Engineer: The target is a ribosome silencing factor from Desulfonatronovibrio: MNDKPESLKKVNIILNNKLKMLGGLLSDKKARDILLFNVSNYSSVFEGIIVATAHGNRHCRALADHLLDEIKKQNLEYLGMEGYQEGEWILLDLNEIIIHLFTEETRLFYNLEGFWTKGSKIELTETPGTNS

The starting binder is an antibody Fv: VH: DVQLQESGPSLVKPSQTLSLTCSVTGDSIINDFWSWIRKFPGNRLEYMGYVMPGNYGRYNPSLKSRISITRDTSKNQYYLDLNSVTTEDTATYYCANVELDYWGQGTLVTVSA VL: DIVLTQSPATLSVTPGNSVSLSCRASQSVSNNLHWYQQKSHESPRLLIKFASALMSGIPSRFSGSGSGTDFTLSINSVETEDFGMYFCQQGKGRRITFGGGTKLEIK

A model of the two together, with the target as the first chain:
């Protein structure tokens, strides 16, 4: 009575681990309100989504820089980045994962995470909601 | 009910830019992401790409840098621009939301000298 | 790119009979395969997501099965309104591809 074959369970585990790893990096660099979505079973277009809040424009760019270094280190697919200069909303496109970094004001204005409310949220297992 | 309607020229000359508009009614375009798909003679479908807020487009690599998809929230419209067309771009063009559950009627565009 | 091969290209059927339409992927797509119907002079209509999940408002005579590379759309007791083109689709982001289609026509 499984809704999913074993191969789908493996693919979801791999994607979830990538999301948690990238989310953990953002938490280590003091991003706030980090949301991780796996929507691969609900969307025909999207798979992994990360949304996080930076404290300001410089912090947003710094988070993007850190992610770019890790993407290279882990040999993850990288297709591009938008919004870096302004630092109010930076989008990193990793094909299977799209990362949205916002300043708080811009995040509230767009409310982009509401688009994926049907999906499964993934909790960070090592850093539950802490930005000390 | 969400409704989508394509508009634009039905005839475009080779080397020109094909520009189409999708008008959305029944919902605001801020509530979704928006795509273009085309159907060639012989019934082959090709996904062209979609646009997110901030005008970030994700495009089919086969269209390289010829394609641009943009949106205008004040008009509740989004747009396709396809540069440097050839007769191979003759197709019926459809607008749709990103999940492909709402489609426009389609508009036939012929590229001919 | 992943190539989707649909067969047969044309399927002739008498209303009331059941049919199966095939879609084969050039490499595994897990269950990331979706089915569309396009009737003459209409837009495509999403029937089935993720190989087997029937969309709201689609008649229960439609069903989908398969995973990996081999997928089937089945129509139990074809009705006259079912004639038209059927397409499978795979992929996410900018790597979405469609099959070449199967035409379902009256025998």
């Amino acid at each position: 009575m499984n809704d999913k074959p074993e191969s789908l369970k493996k693919v979801n585990i791999i994607l979830n681990n990538k999301l948690k790893m990238l989310g953990g990096l953002l938490s280590d660099k003091k991003a706030r309100d980090i949301l991780l979505f796996n929507v691969s079973n609900y969307s025909s277009v999207f798979e992994g989504i990360i949304v996080a809040t930076a404290h300001g424009n410089r912090h947003c760019r710094a988070l993007a820089d850190h992610l770019l270094d890790e993407i290279k280190k882990q040999n993850l697919e990288y297709l591009g980045m938008e919004g870096y200069q302004e630092g109010e909303w930076i989008l990193l496109d990793l094909n299977e994962i799209i990362i949205h970094l916002f300043t708080e004001e811009t995040r509230l204005f767009y409310n982009l995470e509401g688009f994926w409310t049907k999906g499964s949220k993934i909790e960070l297992t090592e850093t539950p909601g802490t930005n000390s | 009910d969400v409704q989508l309607q394509e508009s634009g020229p039905s005839l475009v000359k080779p080397s020109q830019t094909l520009s189409l508009t999708c008008s959305v009614t029944g919902d605001s375009i801020i509530n979704d992401f928006w795509s273009w798909i085309r159907k060639f003679p012989g019934n082959r479908l090709e996904y062209m790409g979609y646009v997110m807020p901030g005008n970030y487009g994700r495009y089919n690599p086969s269209l390289k840098s010829r394609i641009s998809i943009t949106r205008d929230t004040s008009k509740n419209q989004y747009y396709l621009d396809l540069n440097s067309v050839t007769t191979e771009d003759t197709a019926t063009y459809y607008c749709a939301n990103v999940e492909l559950d709402y489609w426009g009627q389609g508009t036939l565009v012929t590229v001919s000298a | 790119d992943i190539v989707l091969t649909q067969s047969p290209a044309t399927l002739s059927v008498t209303p009331g009979n059941s049919v199966s339409l095939s879609c084969r992927a050039s490499q595994s797509v897990s269950n990331n395969l979706h089915w569309y119907q396009q009737k003459s002079h209409e837009s495509p209509r999403l029937l089935i997501k993720f190989a087997s999940a029937l969309m709201s408002g689609i008649p229960s005579r439609f069903s989908g099965s398969g995973s990996g590379t081999d997928f089937t759309l089945s129509i139990n007791s074809v009705e006259t309104e079912d004639f038209g083109m059927y397409f499978c689709q795979q992929g996410k982001g900018r790597r979405i591809t469609f099959g070449g289609g199967t035409k379902l026509e009256i025998k």

How does it sit?

Analyst: Every structure and outcome here comes from computational prediction, not measurement. Numbering is sequential along each chain; H: and L: mark the heavy and light chains, and target residues have no prefix. H:E99 and L:K92 hydrogen-bond to the target loop around S43, while H:Y50 and H:V98 cover V45 and F46. H:F33 lies against F46, L112, F115 and W116. CDR-H2 spans the strands carrying W89, L91 and D93, where H:R58 forms a salt bridge with D93.

Engineer: Does H:G54L strengthen binding to the target?

Analyst: Yes, it is predicted to. Glycine only grazes W89, whereas leucine rests against both W89 and E82, probably covering exposed aromatic surface. Nearby contacts also shift, with H:M52 trading L91 for F46 and I98. This mutant becomes the parent sequence.

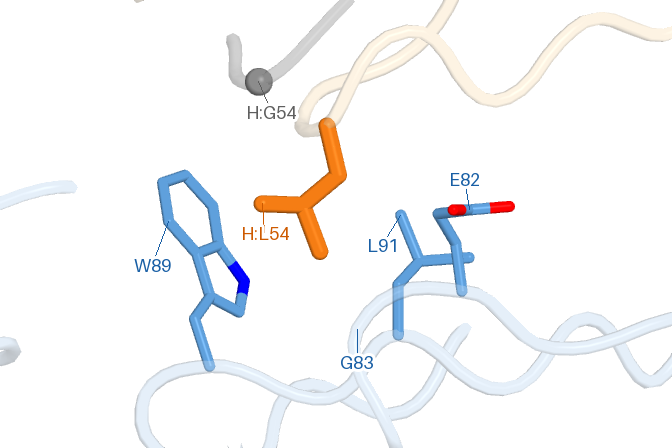
H:G54L near E82 and W89, with the old side chain gray, the new one orange and target residues blue. Throughout, dashed lines are the polar contacts of just the one model drawn; only those that persist from model to model count as bonds in the text.

Engineer: What's the likely effect of H:L54S?

Analyst: Likely a loss in binding. Serine still meets W89 but no longer E82, and H:Y56 loses its hydrogen bonds to the L79 and G80 backbone. Together with glycine, this suggests the site prefers a larger nonpolar group. Leucine stays.

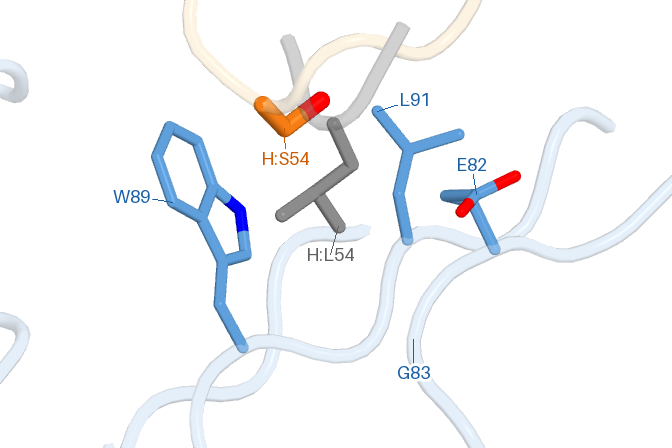
H:L54S beside E82, W89 and L91.

Engineer: How do H:Y50F and H:M52L together alter recognition?

Analyst: Predicted recognition improves. H:F50 covers V45 and F46 just as tyrosine does, so the hydroxyl seems dispensable on this greasy patch. H:L52 keeps methionine's contacts with F46 and I98 and adds L91. Either mutation could be responsible, and both enter the parent sequence.

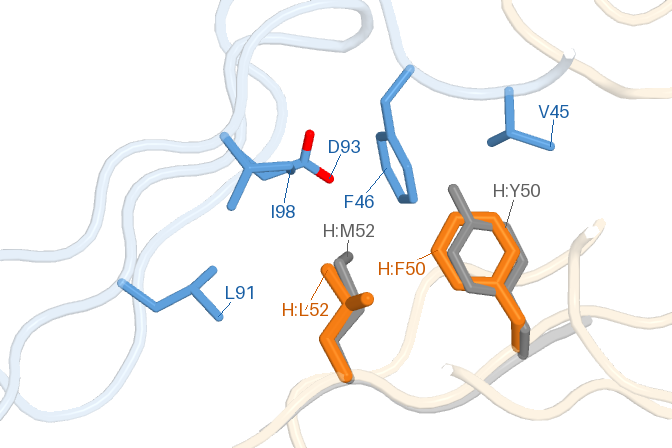
H:Y50F and H:M52L with V45, F46, L91 and I98.

Engineer: Briefly: H:F33Y, H:E99D and H:D101E, and binding?

Analyst: No real effect is predicted. H:Y33 gains a hydrogen bond to H100 but lets go of W116. The shorter H:D99 preserves the hydrogen bonds to S43 and S44 while losing Y42, which H:E101 only brushes. Gains and losses may cancel, and none of these is adopted.

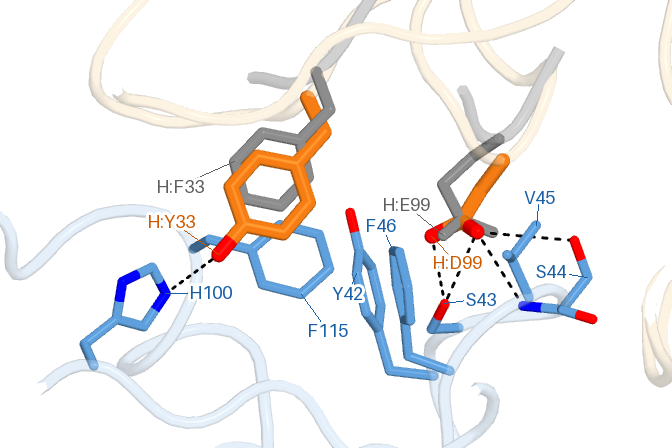
H:F33Y and H:E99D with S43, S44, F46 and H100.

Engineer: Is the mutant with H:F33Y, H:P53G and H:E99D predicted to strengthen or weaken binding?

Analyst: Predicted to strengthen it. H:Y33 now bonds to H100 while keeping F46, F115 and W116 and reaching I49 and I98. H:D99 still holds S43 and S44. Glycine gives up proline's packing against W89, but H:I30 settles onto W89, Y110 and L112. A more flexible CDR-H2 may allow that fit, though H:P53G is not isolated, since the previous mutant also carries H:D101E. All three mutations join the parent sequence.

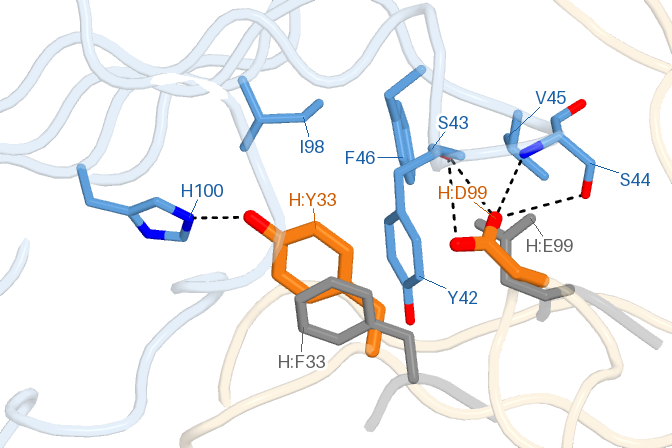
H:F33Y and H:E99D among S43, S44, I98 and H100.

Engineer: Do H:Y33F and L:I96V strengthen binding?

Analyst: No, modelled binding gets weaker. Phenylalanine cannot hydrogen-bond to H100, and it also loses F115. In CDR-L3, the shorter valine hardly reaches V45, which isoleucine contacts. Either loss could matter, and the parent sequence stands.

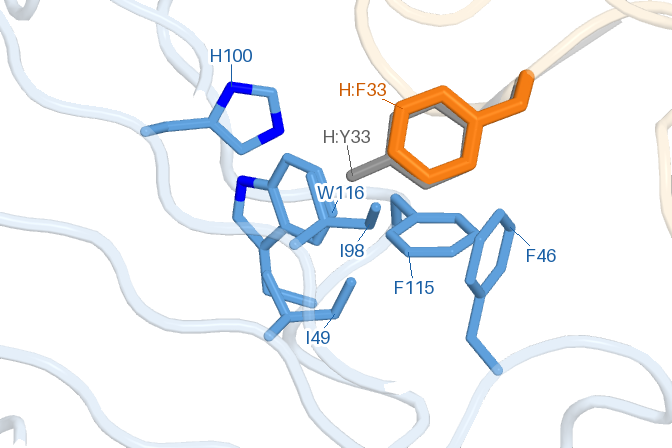
H:Y33F facing F46, H100, F115 and W116.

Engineer: What's the likely effect of H:D32N with H:D99W?

Analyst: Likely a loss in binding. Tryptophan lies against Y42, S43, F115 and K118, but the aspartate's hydrogen bonds to S43 and S44 disappear. H:N32 picks up F115 while its neighbour H:N31 loses G114 and F115. Added bulk apparently does not replace those polar contacts, and neither mutation is kept.

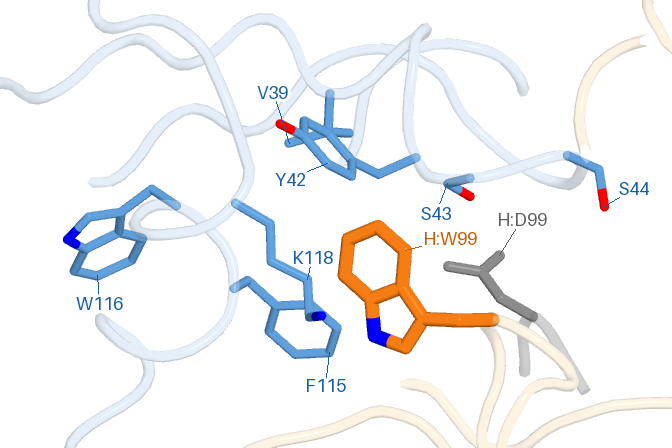
H:D99W near Y42, S43, S44 and F115.

Engineer: How do H:I30V and H:D99V alter recognition?

Analyst: Predicted recognition worsens. H:V99 touches Y42 and S43, but has no side-chain acceptor for the serine hydroxyls. H:V30, a carbon shorter than isoleucine, loses W89 and only skims Y110 and L112. Both are plausible costs, so the parent sequence is unchanged.

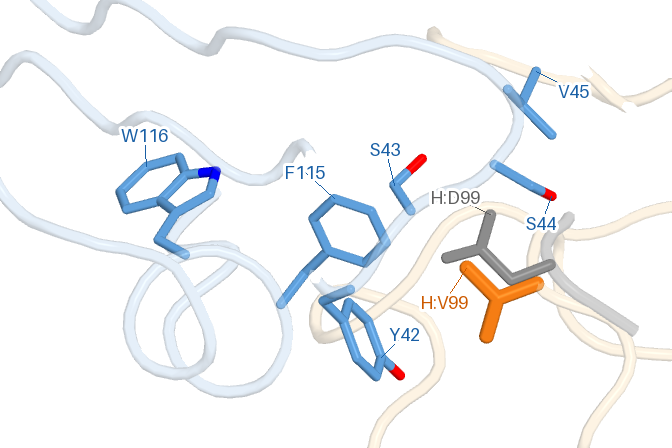
H:D99V beside Y42, S43 and S44.

Engineer: Briefly: H:Y33F with L:S30G, and binding?

Analyst: The pair is predicted to impair it. H:F33 retains only F46 and I98, and the bond to H100 is gone. L:S30 has just a glancing contact with L8 to lose, so I suspect the heavy-chain mutation, although this pair cannot prove it. Both are dropped.

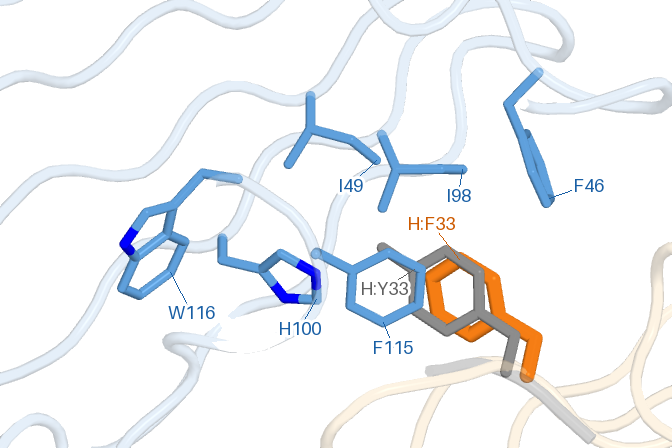
H:Y33F with F46, I98 and H100.

Engineer: Are H:I30L, H:L52N and L:F50V together predicted to strengthen or weaken binding?

Analyst: Predicted to weaken it greatly. H:L30 keeps Y110 but loses W89 and L112. Polar H:N52 gives up the parent leucine's contacts with F46 and D93, and L:V50 loses Y42, which phenylalanine's ring reaches. Packing thins in separate places, so the blame cannot be assigned. The parent sequence stays.

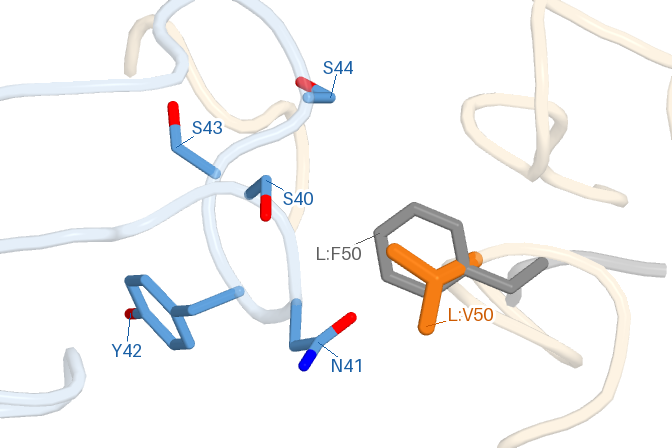
L:F50V next to N41 and Y42.

Engineer: Does H:L52W strengthen binding?

Analyst: No, predicted binding gets far weaker. Tryptophan actually touches more, adding L91 and I98 to F46 and D93. However, H:I30 loses W89, and H:N31 loses G114 and its bond to the F115 backbone. I infer that the large ring wedges CDR-H1 away from the target. Leucine is retained.

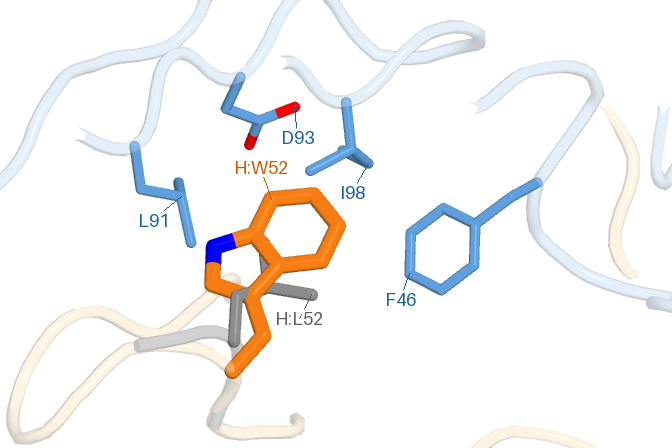
H:L52W among F46, L91, D93 and I98.

Engineer: What's the likely effect of L:I96M?

Analyst: Likely no real change in binding. Methionine makes lighter contact with V45 than isoleucine does, and other contacts hold. That suggests this contact contributes little. The parent sequence keeps isoleucine.

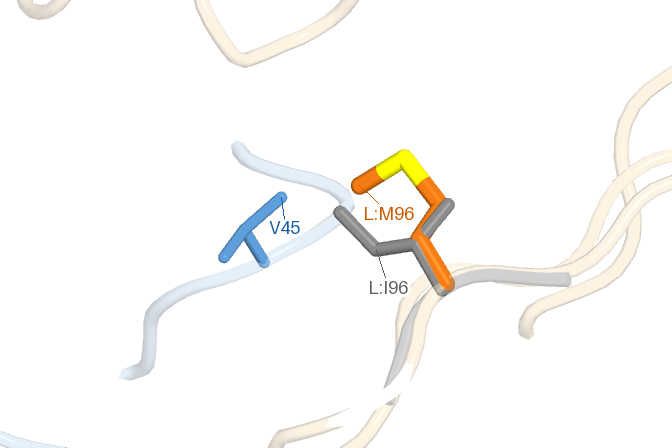
L:I96M beside V45.

Engineer: How do H:Y56D, H:D99E and L:G93Q alter recognition?

Analyst: Predicted recognition worsens sharply. H:Y56 lies across G80, E82 and L91 and hydrogen-bonds to D93. Aspartate keeps only the E82 contacts and puts a negative charge beside that acidic residue. L:Q93 loses glycine's backbone bond to N95. H:E99 preserves the serine bonds, making it the least likely culprit, though nothing is isolated. None is carried forward.

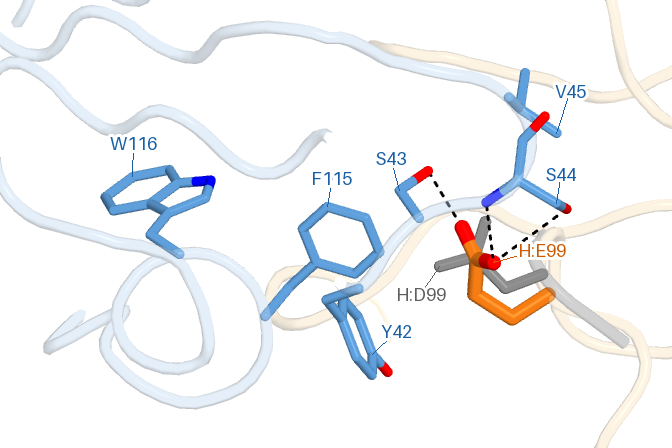
H:D99E with Y42, S43, S44 and F115.

Engineer: Briefly: H:I30S with L:K49N, and binding?

Analyst: They impair it in the prediction. H:S30 trades nonpolar contact with W89, Y110 and L112 for a hydrogen bond to the Y110 backbone. In the light-chain framework, L:N49 seems too short to keep lysine's bond to the Y42 backbone. H:Y33 also loses I49, I98 and W116. The parent sequence remains.

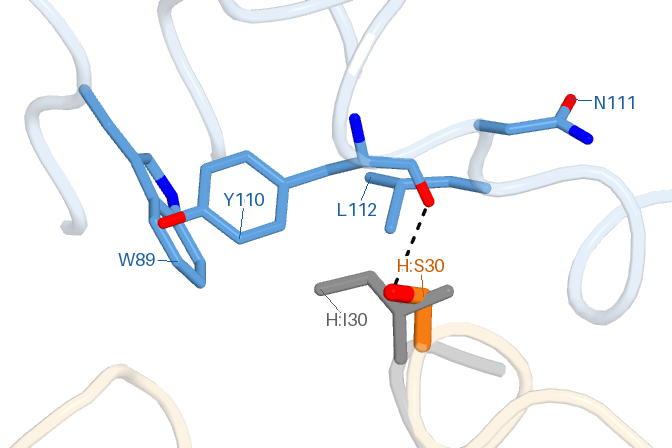
H:I30S near W89, Y110 and L112.

Engineer: Is H:Y33F alone predicted to strengthen or weaken binding?

Analyst: Predicted to weaken it. Removing just the hydroxyl costs the bond to H100 and the contacts with I49, F115 and W116, and H:V98 loses W116 too. The hydroxyl probably anchors the ring in this largely nonpolar pocket. This mutation could by itself explain the weaker predictions for the earlier pairs containing it. Tyrosine stays.

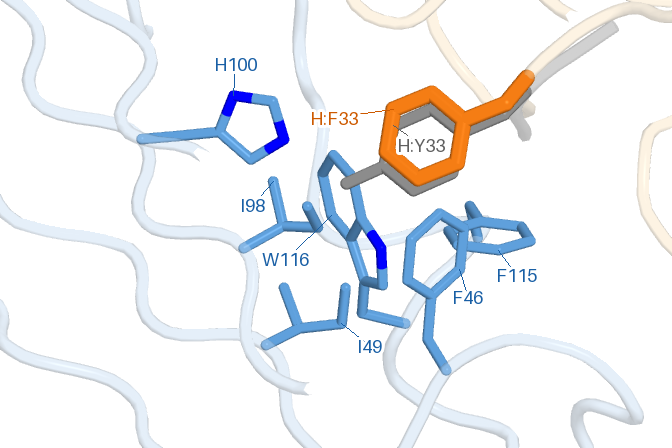
H:Y33F with I49, H100, F115 and W116.

Engineer: Which design comes out best overall?

Analyst: The one carrying H:F33Y, H:Y50F, H:M52L, H:P53G, H:G54L and H:E99D, with the light chain unchanged. Its predicted binding is far better than the starting design's, and its interface is modelled with confidence. Its sequence is: VH: DVQLQESGPSLVKPSQTLSLTCSVTGDSIINDYWSWIRKFPGNRLEYMGFVLGLNYGRYNPSLKSRISITRDTSKNQYYLDLNSVTTEDTATYYCANVDLDYWGQGTLVTVSA VL: DIVLTQSPATLSVTPGNSVSLSCRASQSVSNNLHWYQQKSHESPRLLIKFASALMSGIPSRFSGSGSGTDFTLSINSVETEDFGMYFCQQGKGRRITFGGGTKLEIK

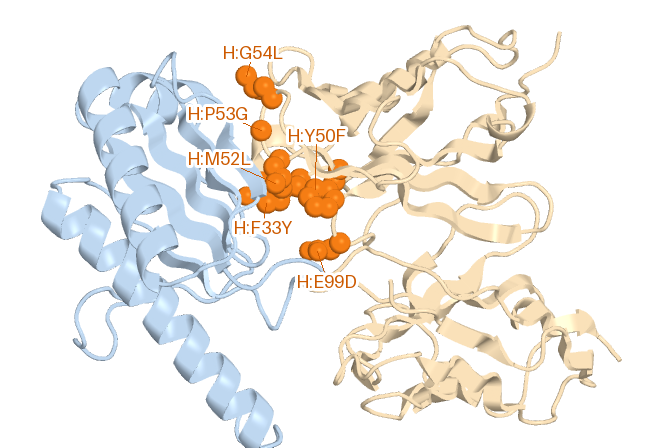
The final complex, with the target pale blue, the binder pale orange and side chains that differ from the start as orange spheres.

Engineer: What does this target want from a binder?

Analyst: The predictions favor nonpolar packing around V45, F46 and W89, held in place by specific polar contacts. The clearest preferences, each supported by a single mutation, are H:Y33 reaching H100, H:L54 against W89, and a moderately sized H:L52 beside F46. The best design also has H:F50 over V45 and F46, a flexible H:G53, and H:I30 against W89, Y110 and L112, though that evidence comes from combined mutations.

At the polar edges, they favor an acidic side chain at H:99 for S43 and S44, and H:Y56 for the surface around E82 and D93. H:R58 and L:K92, never varied, pair with D93 and E47, while L:K49 and L:F50 hold Y42.

Avoid removing the H:Y33 hydroxyl, shrinking H:L54 or putting tryptophan at H:52. With less certainty, avoid replacing H:I30, making H:52 polar or H:99 nonpolar, and placing a negative charge next to E82. A side chain with more contacts can still lower predicted binding if its neighbours lose theirs.